# Substitutions in a minibinder for bacterial molybdenum cofactor guanylyltransferase

The starting design was a helical minibinder of 80 residues: SKPGWDVSDVFSDKELAFILGAIYGQLKDEKFKKNMEEIFKERKEELKDILNKFFNPKDEDEKEEAFEEIDELKEEVKSR

Its target was molybdenum cofactor guanylyltransferase: MKKIKDVTGVILAGGKSLRYGRNKALVKIDGIPLIERTINVMGSLFRHLILITNTPDEYSYLKLPMHEDLIKGLGPLGGIFTALMTIRNQAGFFVACDMPHLNRELIHYMVEVRYDFDAVVPRTQAGTEALHALYGKRCLPPIKRLIDSSQYQVFRFFPKVSVRYVDENEIRRFDPQLESFFNINKPDVIKNGKFSINPG

Modelled complex:
């Protein structure tokens, strides 16, 4: 598979550290930190790959280009803004670093169907997957307006740009079980059930 | 063709000066930032044109021109 040259891969690792006492991006699955699994998938797809993080010292060993959020405290919107302001390509493909089951074929498909759209966003029955998506630099004006009005939910700018929604039936052609969007941060229901102790 | 956007409609002049520092990865270098602010004041309209090409190139030639101009500017800022 030839690497994609005209879209930059962007890994968002700006989540809150120390939630539940650990950095989720550095949690190991079968001996491999979660972020390294993300890098392996993204690095196989994109010629150019960057990391957005506010704790660059934790990731310096990865030897990737890194940027801190240009504006702190904006959540994932801040990372998207930062990447779009700084990358040389006109678009980035954004993934959160806590998704251990990224699908190469799905990501490649999402880039292929971009055409002239400003964004490419998966849409399932659970909603949009804004942190597994392609955004172009034409998203910058409405993103800046959200920032200026203290509104940081990523989906809020979607009505202001052209979005190619990738619907569930398209996603399932590559990822029948929707495993791409599984987030390691979600607590196990069994663990929550342990505290409820009233199964009956 | 599909309309672009103008950096002056989205960012203030102060913000524009720091955008160049962000592109260069030099936001923690106070000397670089001061030099960049001084150059921006001196060449405001030229730098706005460069940034508009960086964010809204009309074709590949204009995109490459913007990269060259941005790289040359970086070296000029460093040499002050």
């Amino acid at each position: 598979m030839k690497k994609i040259k005209d879209v930059t891969g962007v890994i968002l690792a700006g989540g809150k550290s120390l939630r539940y006492g650990r950095n989720k991006a550095l949690v190991k699955i079968d001996g491999i930190p979660l972020i390294e699994r993300t890098i392996n998938v993204m690095g196989s797809l994109f010629r150019h790959l960057i990391l957005i993080t506010n704790t660059p010292d934790e990731y310096s060993y990865l030897k990737l280009p890194m940027h801190e959020d240009l504006i702190k405290g904006l959540g994932p919107l801040g990372g998207i803004f930062t990447a779009l302001m700084t990358i040389r390509n006109q678009a980035g493909f954004f993934v959160a670093c806590d998704m251990p089951h990224l699908n190469r074929e799905l990501i490649h498909y999402m880039v292929e169907v971009r055409y002239d759209f400003d964004a490419v966003v998966p849409r399932t029955q659970a909603g949009t997957e804004a942190l597994h998506a392609l955004y172009g630099k034409r998203c910058l004006p409405p993103i800046k307006r959200l920032i200026d009005s203290s509104q940081y939910q990523v989906f809020r700018f979607f009505p202001k740009v052209s979005v190619r929604y990738v619907d569930e039936n398209e996603i399932r052609r590559f990822d029948p079980q929707l495993e791409s969007f599984f987030n390691i941060n979600k607590p196990d229901v069994i663990k929550n059930g342990k505290f409820s102790i009233n199964p009956g | 063709s599909k309309p672009g956007w103008d950096v002056s409609d989205v960012f203030s002049d102060k913000e524009l000066a720091f955008i160049l520092g962000a592109i260069y990865g030099q936001l923690k270098d106070e000397k670089f930032k001061k030099n960049m602010e001084e150059i921006f004041k001196e060449r405001k309209e030229e730098l706005k044109d460069i940034l508009n090409k960086f964010f809204n190139p009309k074709d590949e030639d204009e995109k490459e021109e913007a990269f060259e101009e941005i790289d040359e500017l970086k070296e000029e800022v460093k040499s002050r």

All complexes were modelled, so both structures and binding outcomes are predictions, not measurements.

The binder's W5, V10, F11, I19 and F55 covered a largely hydrophobic target surface around F81, M85, L140 and P141. Its K2, E15, K28 and D71 formed salt bridges with target D118, K144, E68 and R88, respectively. Each mutant was compared with the parent sequence, the best design up to that point.

## F to L at position 11, L to M at 27

Binder F11 lay against target F81, M85 and K144, while binder L27 grazed target L70. The mutant came out behind in the prediction. Its L11 lost target F81, perhaps for lack of the ring's reach, and its M27 found no steady partner.

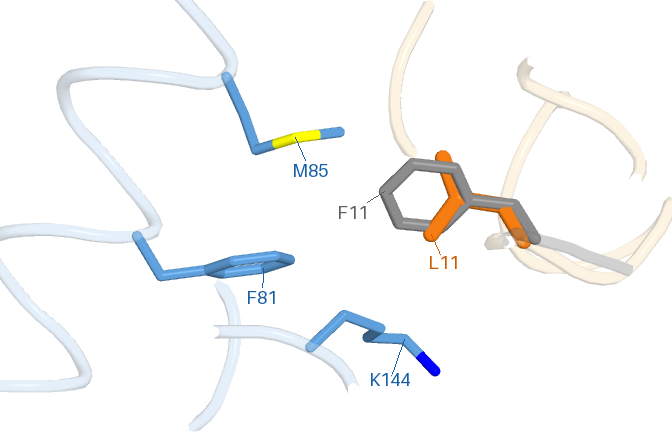
F to L at position 11 beside target F81, M85 and K144, with the old side chain gray, the new orange and the target blue. Here and below, any dashes link polar atoms that lie close in one sampled model; only those that persist from model to model count as bonds in the text.

## I to F at position 19, F to Y at 54, F to V at 55

Binder I19 touched target M85, F54's backbone bonded to target Q90, and F55 covered target M85, K137 and L140. The modelled interface deteriorated sharply. Although the new F19 and Y54 gained contacts, V55 kept only target L140, suggesting that valine underfilled the site.

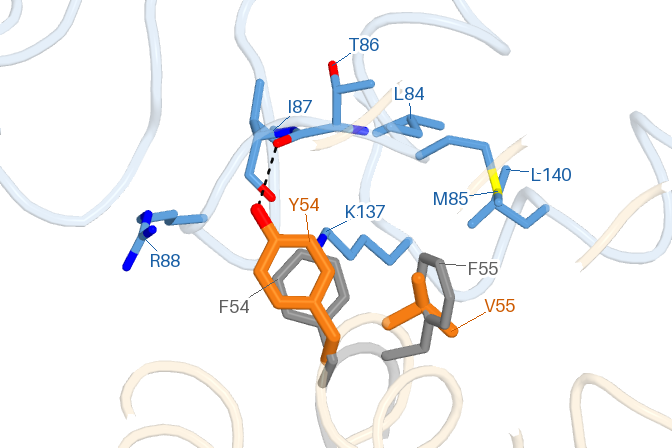
F to Y at position 54 and F to V at 55, near target M85, K137 and L140.

## A to L at position 22, L to I at 27

Target L70 rested against binder A22 and brushed binder L27. These substitutions were expected to hurt. Position 22 gained no partners and position 27 lost its faint contact, which hardly explained the decline.

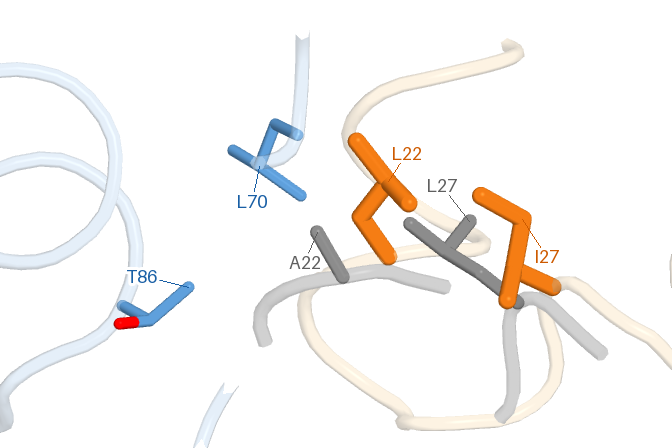
A to L at position 22 and L to I at 27, near target L70 and T86.

## K to A at position 2, I to L at 23, D to N at 71

Binder K2 engaged target D116, D118 and R138, I23 skimmed target M85 and T86, and D71 paired with target R88. The changes were predicted to impair binding. Both salt bridges vanished with the charges, probably outweighing L23's packing against target T86 and a new bridge from binder E64 to target R88.

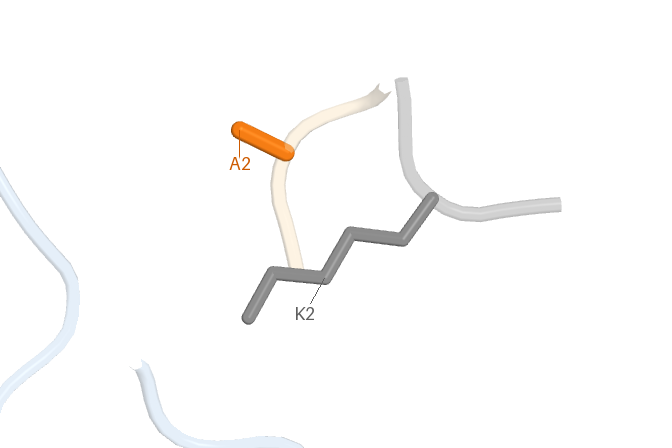
K to A at position 2, with the old binder overlaid on the new pose.

## K to D at position 2, F to W at 54, F to K at 55

Binder K2 paired with target D118, F54 bonded to target Q90, and F55 sat against target M85 and L140. This mutant fell far behind in the prediction and could not be placed reliably. An acid facing target D118 and a charge in the hydrophobic site were plausible causes.

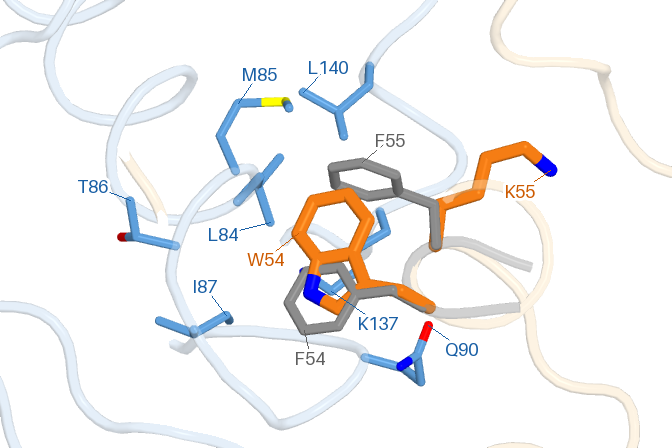
F to W at position 54 and F to K at 55, near target M85, Q90 and L140.

## V to F at position 10, E to Y at 15, P to E at 57

Binder V10 touched target P141 and K144, E15 paired with that lysine, and P57 met target Q90. The modelled interface deteriorated. The new F10 reached target R145 and E57's backbone bonded to target Q90, but Y15 gave up the salt bridge, possibly the greater cost.

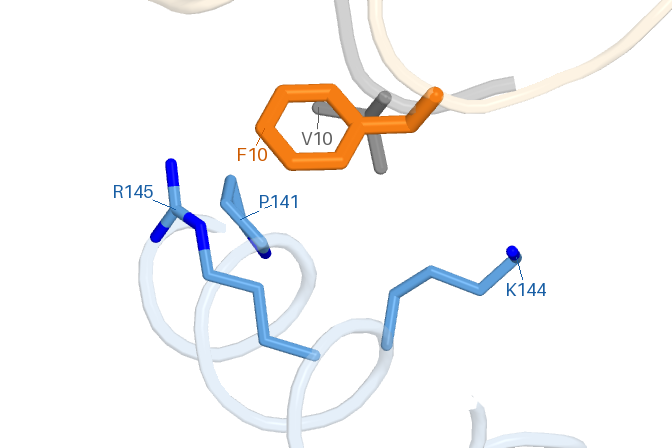
V to F at position 10, near target P141, K144 and R145.

## K to R at position 2, P to A at 57, F to N at 67

Binder K2 bridged to target D118, while P57 and F67 leaned on target Q90 and R88, respectively. The substitutions were predicted to improve binding, and this mutant became the parent sequence.

Its R2 kept the bridge. New hydrogen bonds joined A57's backbone to target Q90, N67 to the backbone of target R88, and binder K63 to target N89. Polar partners probably suited this target loop, though no substitution could be credited alone.

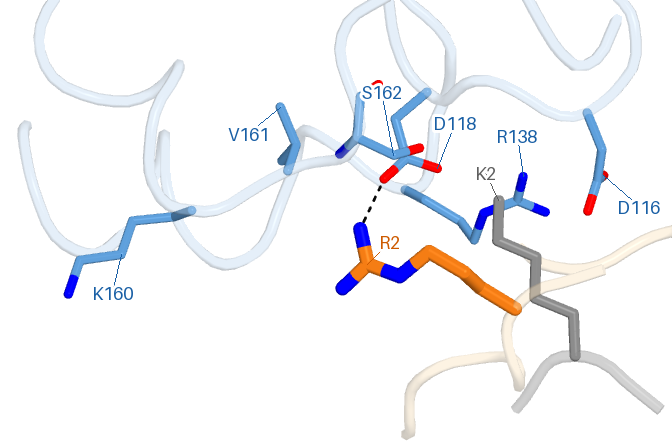
K to R at position 2, near target D116, D118 and R138.

## E to D at position 15, F to W at 55

Binder E15 paired with target K144 near target D148, and F55 contacted target M85 and L140. The pair was expected to hurt considerably. D15 kept the bridge and W55 bonded to the backbone of target M85, but binder N67 lost its hydrogen bond. The larger ring may have shifted its surroundings.

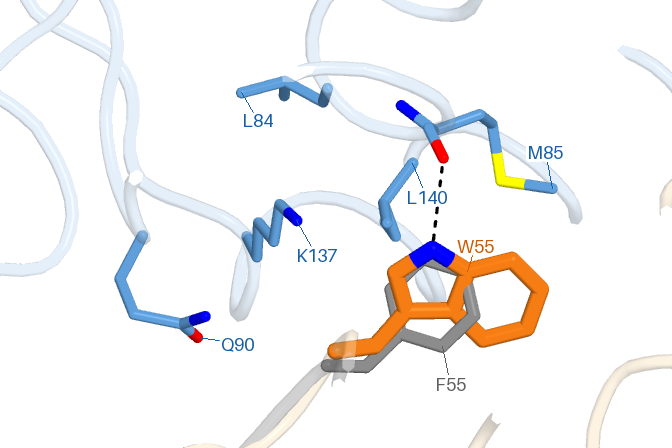
F to W at position 55, near target M85, K137 and L140.

## F to Y at position 11, E to R at 15

Binder F11 nestled against target F81, M85 and K144, with E15 balancing the lysine's charge. The prediction put this mutant far behind. Y11 retained the ring's partners, whereas R15 had none, so placing a positive charge near target K144 was a likely contributor.

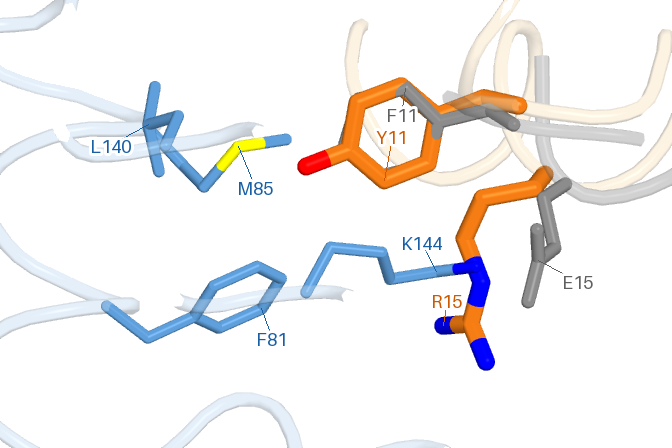
F to Y at position 11 and E to R at 15, near target F81, M85 and K144.

## F to A at position 55, A to E at 57, D to P at 71

Binder F55 covered target M85 and L140, A57 met target Q90, and D71 bridged to target R88. Predicted binding was severely impaired, and no dependable pose emerged. Alanine presumably left a hydrophobic gap, while proline removed a charge and may have disrupted its helix.

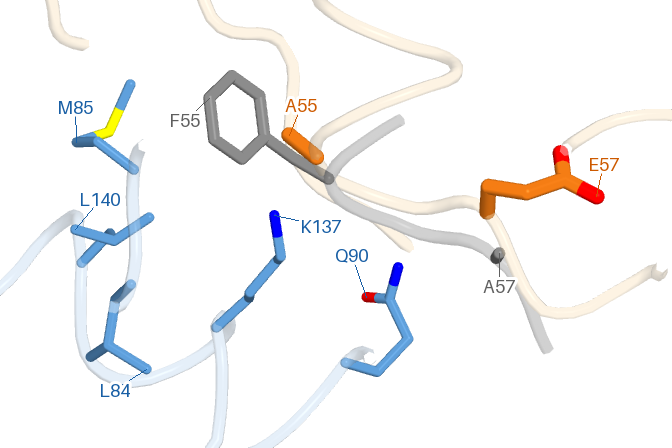
F to A at position 55 and A to E at 57, near target M85, Q90 and L140.

## Y to L at position 24, F to L at 32

Neither binder residue steadily touched the target. The mutant came out ahead in the prediction and became the parent sequence. Neither leucine made steady contact either, and binder A57 lost its backbone hydrogen bond. The contacts did not explain the gain; better packing within the binder was one possibility.

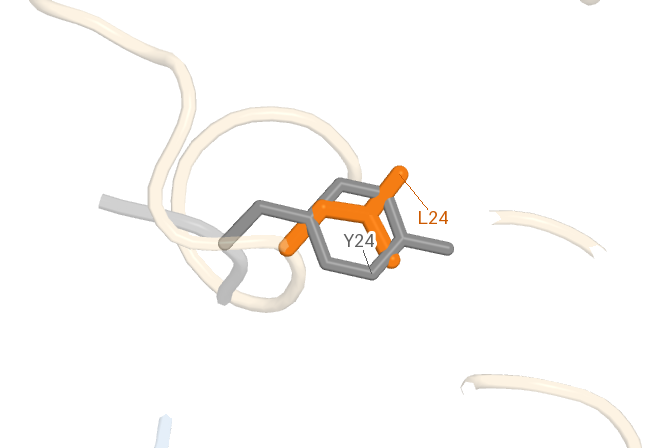
Y to L at position 24, with no target residue near enough to draw.

## K to V at position 63, E to K at 72

Binder K63 hydrogen-bonded to target N89, and E72 had no steady partner. Predicted binding was about unchanged, so the parent sequence stayed. V63 only brushed target R88 and Q90 and K72 remained unengaged, suggesting that the bond was dispensable.

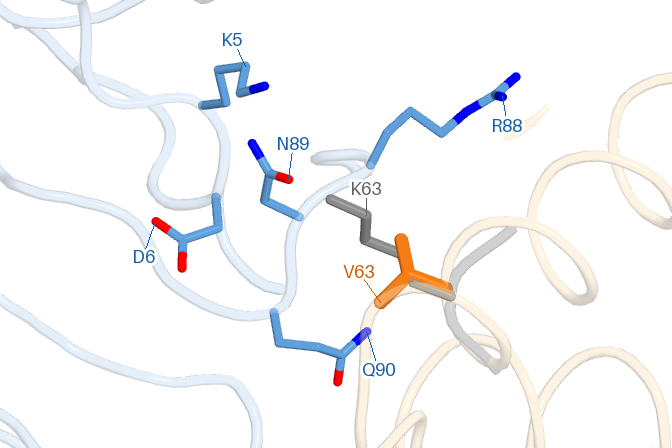
K to V at position 63, near target R88, N89 and Q90.

## G to M at position 21, K to R at 53, K to V at 63

Of these binder residues, only K63 held the target, at N89. The mutant finished roughly level in the prediction and was not kept. V63 again made only glancing contact, and M21 and R53 probably mattered little because neither engaged the target.

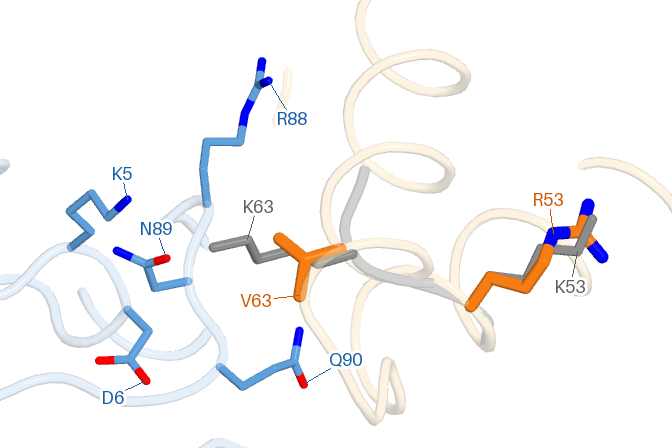
K to V at position 63 and K to R at 53, with target R88, N89 and Q90.

## F to Y at position 18, I to A at 19, K to D at 58

Binder F18 touched target L70, I19 touched target M85, and K58 lacked a steady partner. The changes were expected neither to help nor to hurt, leaving the parent sequence in place. Packing faded at positions 18 and 19, perhaps offset by a salt bridge from D58 to target R138.

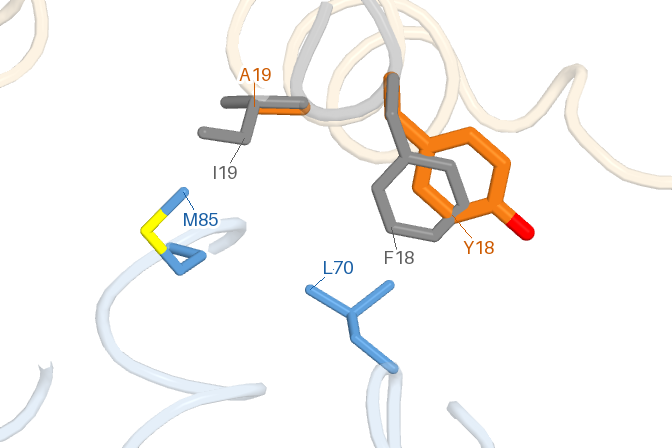
F to Y at position 18 and I to A at 19, near target L70 and M85.

## F to Y at position 54, A to G at 57, K to I at 63

Binder F54, A57 and K63 lined the target loop from R88 to Q90. The modelled interface deteriorated. Y54 bonded to the target backbone but left target R88, I63 exchanged target N89 for Q90, and G57 scarcely made contact. Glycine's flexibility may have loosened the fit.

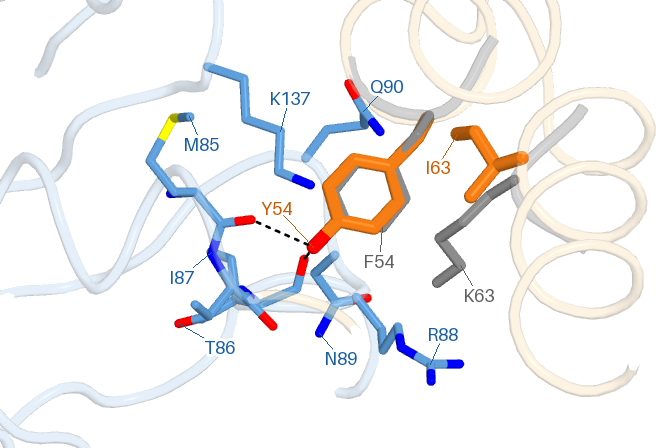
F to Y at position 54 and K to I at 63, near target M85 through Q90.

## R to L at position 2, F to K at 55

Binder R2 engaged target D118, R138 and S162, while F55 rested on target M85, K137 and L140. The substitutions were predicted to impair binding greatly. L2 lost the salt bridge, and K55 brought positive charge near target K137; both effects probably contributed.

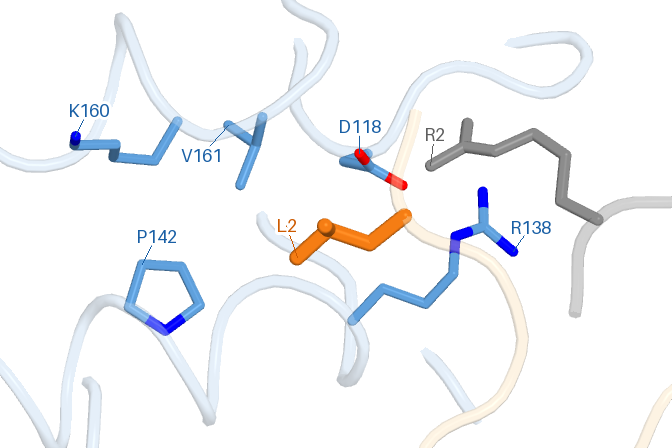
R to L at position 2 near target D118 and R138, with the old binder overlaid on the new pose.

## What the predictions favored

The best design carried K to R at position 2, Y to L at 24, F to L at 32, P to A at 57 and F to N at 67. It came out far ahead of the start in the prediction, with a confidently modelled interface.

Its sequence was: SRPGWDVSDVFSDKELAFILGAILGQLKDEKLKKNMEEIFKERKEELKDILNKFFNAKDEDEKEEANEEIDELKEEVKSR

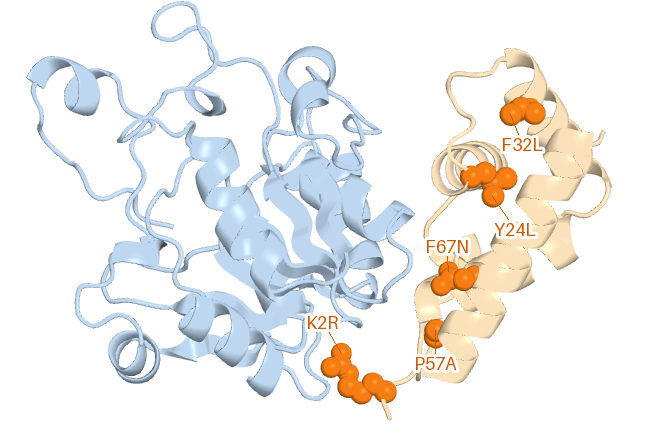
The final complex, with the target pale blue, the binder pale orange and the substituted side chains as orange spheres.

The predictions favored hydrophobic binder residues (W5, V10, F11 and F55) over target F81, M85, L140 and P141. Around these, they favored complementary charges: a base at position 2 for target D118, and acids at 15 and 71 for target K144 and R88. Binder F54, a small A57 and a polar N67 suited the target loop, and the leucines at 24 and 32 helped as a pair without steady target contact. Position 63 tolerated valine.

The changes to avoid were removing or reversing those charges and replacing binder F11 or F55. Every mutant with a smaller, larger or charged residue at position 55 fell far behind in the prediction, although each carried other substitutions too.